Q: The target is a PH domain-containing protein from Pseudomonadota.

Target sequence: MPFDFKNATKTELKTEYDRIAKDMGDDQFFTKKELNFLPEVLGEGEQVLAFTSGLMDGNTWLITLTDRRIIFLDKGMVFGLKQSSISLDKVNAVSGETGIIFGSIKIEDGATQREIRNVLKKTVVKFVNKVRDALEARKSPASTNPGPAADVVSMLERLAALKTSGALTDAEFEMQKAKLLAG

Starting binder: GGKYKLIIYIYRRIDDDDLYLVIITLYDEENDRILEEVEFPYRLDDDDDDEDEAYRDAPAFARQILEDFSQ

A: All structures and effects described here are computed predictions, not measurements.

Q: How would L to Y at position 26 change the binder's engagement with the target?

A: Predicted engagement is about the same, so the starting design remains the reference, the best so far. On the binder's second strand, tyrosine rests against the target's I100 and I101 just as leucine does, and the larger ring brings no evident benefit.

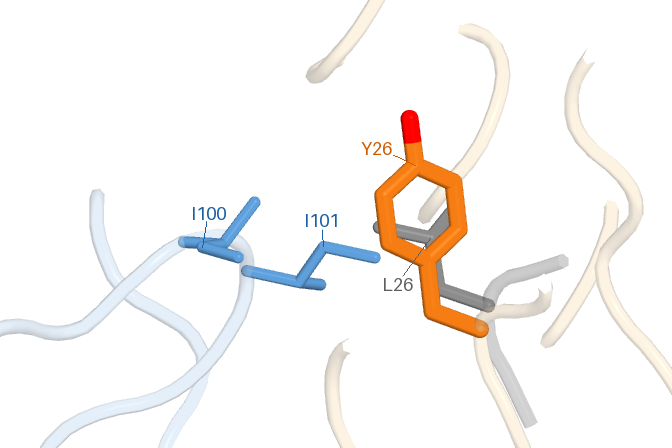
L to Y at position 26, with the old side chain gray, the new one orange and target residues I100 and I101 blue. Each close-up shows one of several predicted models, with close polar atoms joined by dashes; some don't hold up in repeat predictions, and the text doesn't count them.

Q: What happens to binding when the binder carries F to Q at position 40?

A: Predicted binding improves greatly, and this variant becomes the reference. Phenylalanine, on the third strand, lies against the target's F30, F102 and N118. Glutamine keeps the F30 contact and hydrogen-bonds to the target's T60 and N118, probably satisfying polar groups that a ring cannot. Other contacts shift too, including a new salt bridge from binder D45 to target K33.

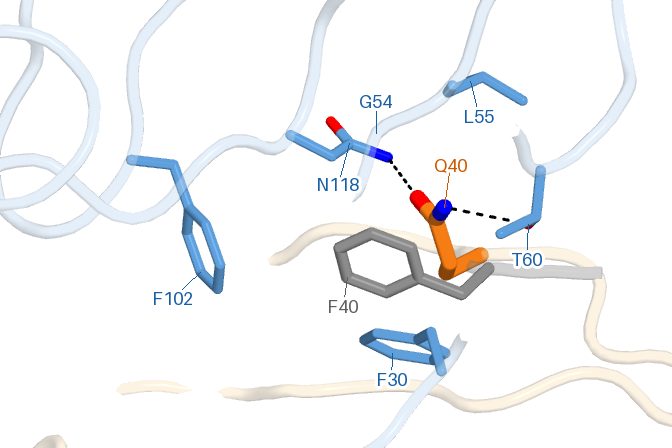
F to Q at position 40, with target residues including F30, T60, F102 and N118.

Q: How does F to D at position 69 look for binding?

A: Very poor: modelled binding deteriorates sharply, and the reference stays. Phenylalanine, late in the binder's helix, covers the target's I100 and I101. With aspartate, the binder cannot be placed reliably. A small charged group is presumably a bad substitute on that hydrophobic patch.

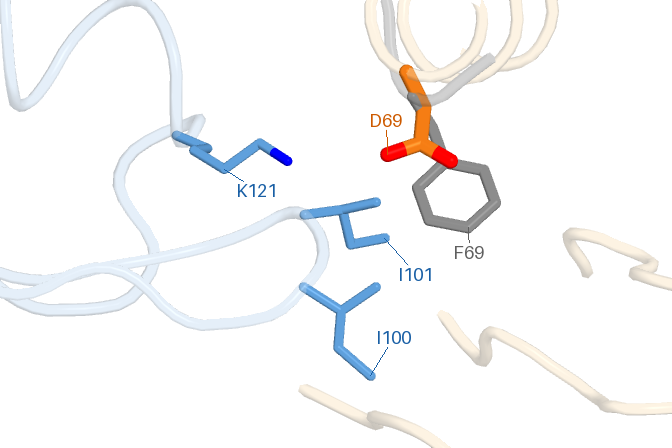
F to D at position 69, with target residues I100, I101 and K121.

Q: After E to D at position 36, does the binder attach better than before?

A: No, it is predicted to attach about as before, so glutamate stays. From the third strand, glutamate hydrogen-bonds to the backbone of the target's I100, I101 and F102. The shorter aspartate keeps only the bond to I101 while touching I100 and I101, which appears to suffice.

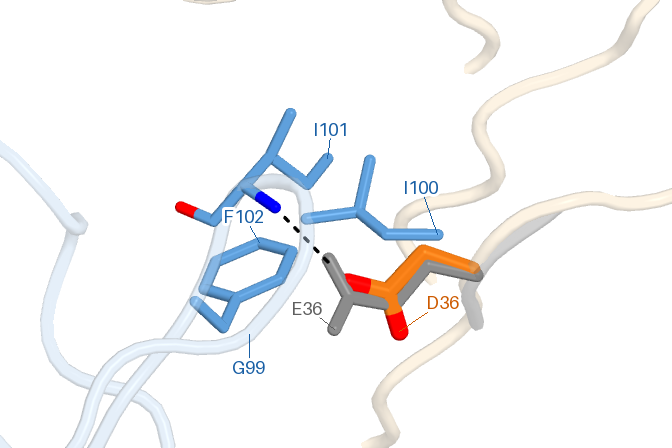
E to D at position 36, with target residues G99, I100, I101 and F102.

Q: How would you characterise the joint impact of G to P at position 2 and V to I at position 38 on the bound state?

A: The computed bound state is stabilised, and both changes enter the reference. Position 2, in a loop, makes no lasting target contact with either residue. On the third strand, isoleucine meets the target's F102 and N118 as valine does. Its extra carbon may fill the space better, or proline may stiffen the loop, but neither change is tested alone.

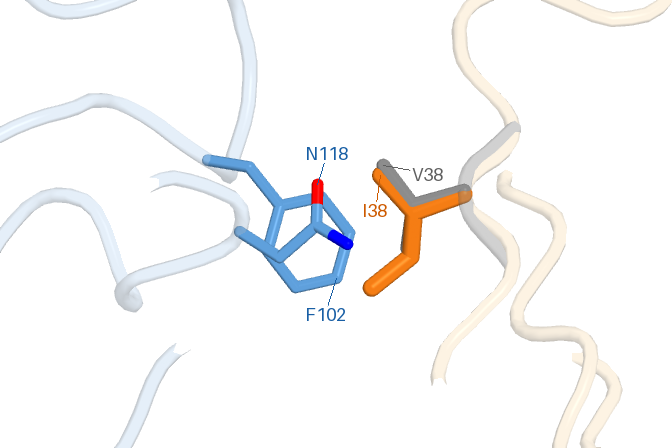
V to I at position 38, with target residues F102 and N118.

Q: How would I to V at position 65 affect engagement?

A: It weakens predicted engagement and is dropped. Both side chains reach from the helix to the target's L120, but the smaller valine probably fits less snugly. Binder R43 also loses its backbone hydrogen bond to target K33.

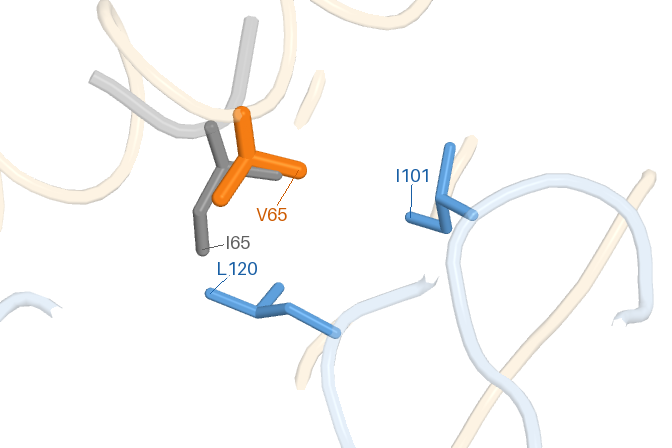
I to V at position 65, with target residues I101 and L120.

Q: What happens to binding with Y to L at position 42?

A: Binding is expected to improve, making this variant the reference. Tyrosine, on the third strand, sits against the target's F29 and F30 and hydrogen-bonds to the F29 backbone. Leucine gives up that bond but still meets both rings, perhaps with a better fit. Binder R43 trades its backbone bond to target K33 for contact with target M77, and binder I65 now reaches target I101.

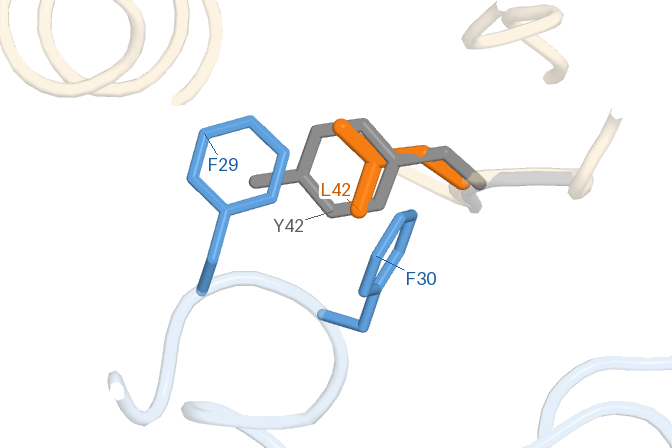
Y to L at position 42, with target residues F29 and F30.

Q: How does D to V at position 68 look?

A: Poor, with a large fall in predicted binding, so aspartate stays. It forms a salt bridge from the helix to the target's K122, whereas valine merely leans on the target's K121. Losing the charge pair is a likely cause, though contacts also rearrange elsewhere: binder V22 and I24 lose touch with target F29 and F30, respectively.

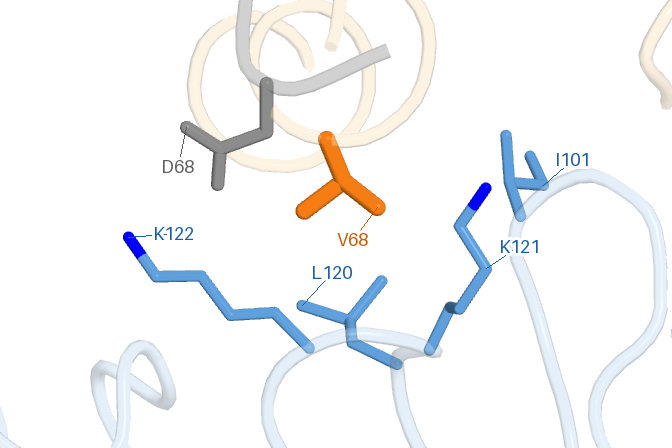
D to V at position 68, with target residues I101, L120, K121 and K122.

Q: Does the binder attach better after Q to N at position 71?

A: No, modelled attachment is much as before, and the reference holds. Neither amide makes a persistent target contact from this last position in the chain. Binder R43 loses contact with target M77, at no apparent cost.

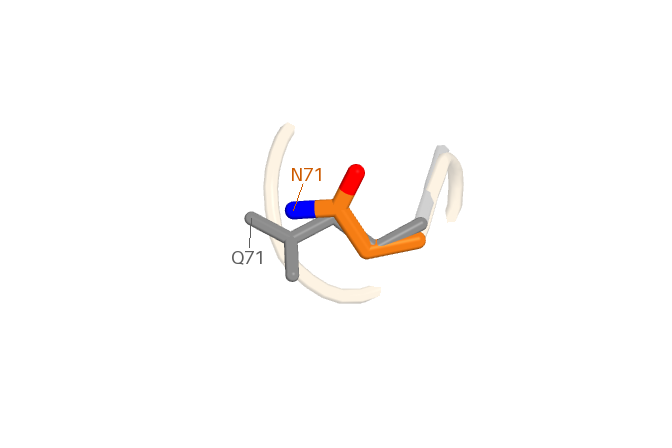
Q to N at position 71, with no target residue near enough to be drawn.

Q: What is the impact of I to A at position 65 on the bound state?

A: The predicted bound state is strongly destabilised, and isoleucine is kept. In the current reference it spans the target's I101 and L120, while the alanine variant has no dependable bound arrangement. Together with the valine result, this suggests that the site needs hydrophobic bulk.

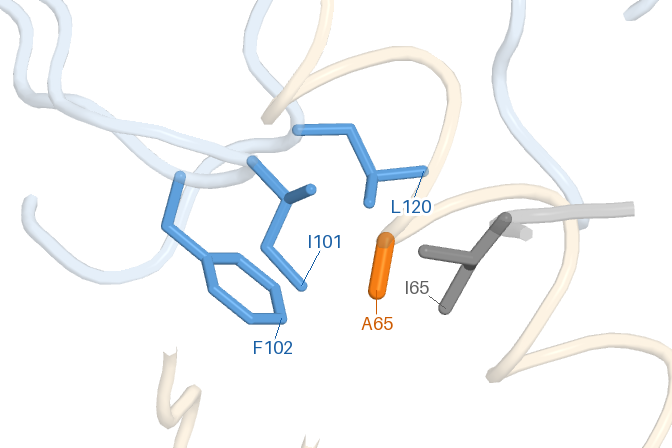
I to A at position 65, laid onto the reference's pose, with target residues I101, F102 and L120.

Q: How would D to E at position 45 alter engagement?

A: It leaves computed engagement essentially unchanged and is not adopted. In this binder loop, aspartate forms a salt bridge with the target's K33. The longer glutamate still touches K33 but pairs with the target's K75, apparently an even trade.

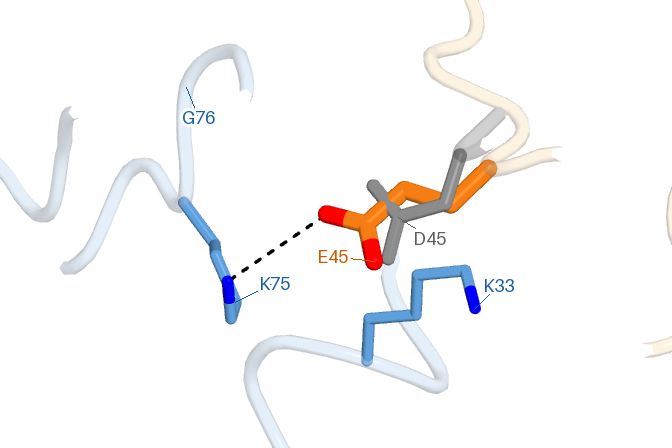
D to E at position 45, with target residues K33, K75 and G76.

Q: What happens when the binder carries A to E at position 58?

A: Predicted binding deteriorates greatly, so the reference stands. Alanine tucks against the target's F29 from the helix, but glutamate only grazes that ring, and binder P41 loses contact with target N59. A long, charged side chain probably suits this close nonpolar contact badly.

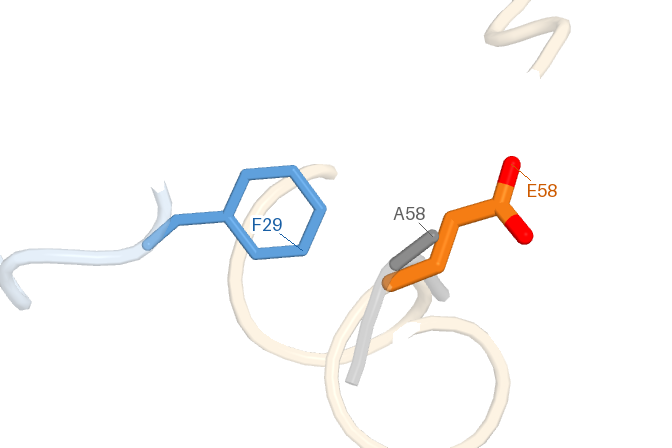
A to E at position 58, with target residue F29.

Q: How does L to R at position 42 look for binding?

A: Unfavourable: modelled binding declines, and leucine stays. Where leucine nestles against the target's F29 and F30, arginine only brushes them and the target's T60. With leucine ahead of both tyrosine and arginine, the site seems to prefer a compact, wholly nonpolar side chain.

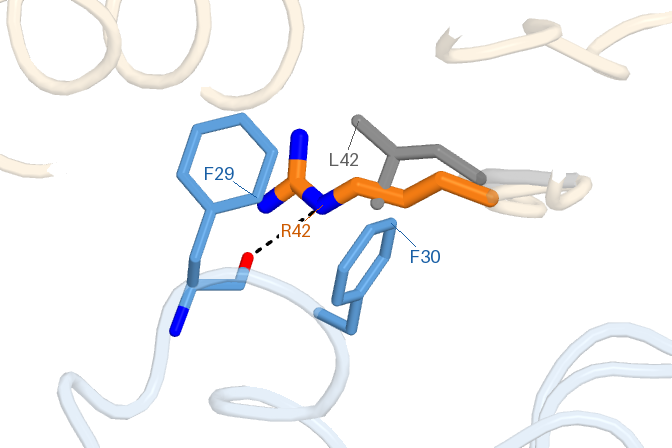
L to R at position 42, with target residues F29 and F30.

Q: After F to D at position 61, does the binder attach better?

A: No, it is predicted to attach far less well, and the change is discarded. Phenylalanine extends from the helix onto the target's D27, F29 and F30. Aspartate gives up that packing and puts a negative charge near D27, so lost hydrophobic contact and repulsion probably both contribute.

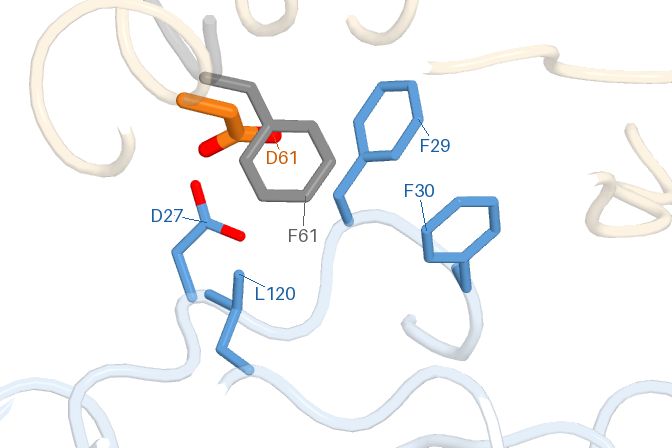
F to D at position 61, with target residues D27, F29, F30 and L120.

Q: How do L to Y at position 42 and P to I at position 59 together affect the bound state?

A: The computed bound state is greatly destabilised, and neither change is kept. Tyrosine meets the target's F29 and F30 as leucine does, while position 59, in the helix, has no sustained target contact either way. The earlier comparison at position 42 suggests that tyrosine accounts for part of the loss. Isoleucine may add to it, but the contacts do not explain how.

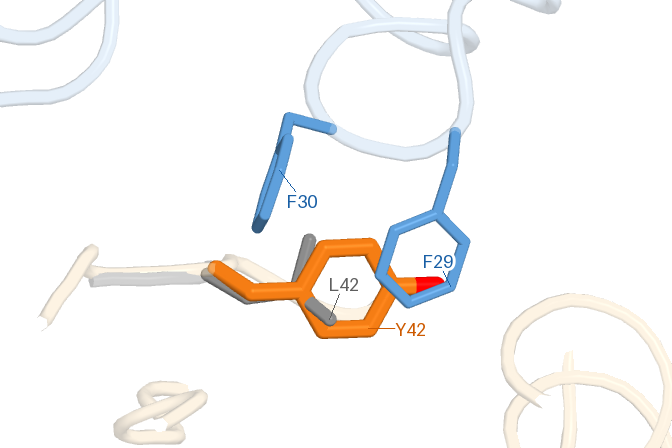
L to Y at position 42, with target residues F29 and F30.

Q: Which design comes out best overall?

A: It is the one carrying G to P at position 2, V to I at position 38, F to Q at position 40 and Y to L at position 42. Its predicted binding is far better than that of the starting design, and its interface is modelled with confidence.

Final binder: GPKYKLIIYIYRRIDDDDLYLVIITLYDEENDRILEEIEQPLRLDDDDDDEDEAYRDAPAFARQILEDFSQ

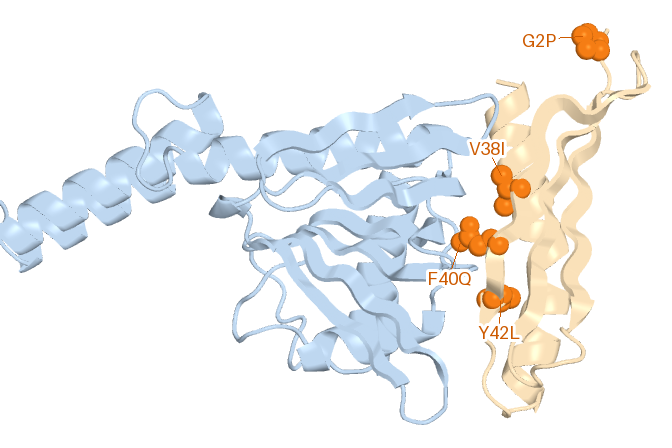
The whole final complex, with the target pale blue, the binder pale orange and the side chains that differ from the start as orange spheres.

Q: What does this target want from a binder?

A: The predictions favour nonpolar cover for two target patches. Around the target's F29 and F30, the binder does best with leucine at 42, a small alanine at 58 and phenylalanine at 61, supported by its V22 and I24. Around the target's I100, I101, F102 and L120, the favoured binder residues are a bulky isoleucine at 65 and phenylalanine at 69, alongside its L26 and I38.

Polar partners matter too. The predictions favour glutamine at binder position 40, bonding to the target's T60 and N118, and aspartate at 68, paired with the target's K122. Either acidic residue serves at binder positions 36 and 45, and positions 26 and 71 tolerate the changes tried.

The changes to avoid, on these predictions, are putting aspartate at binder position 61 or 69, glutamate at 58 or arginine at 42, shrinking the side chain at 65, and replacing the acid at 68 with a nonpolar residue such as valine.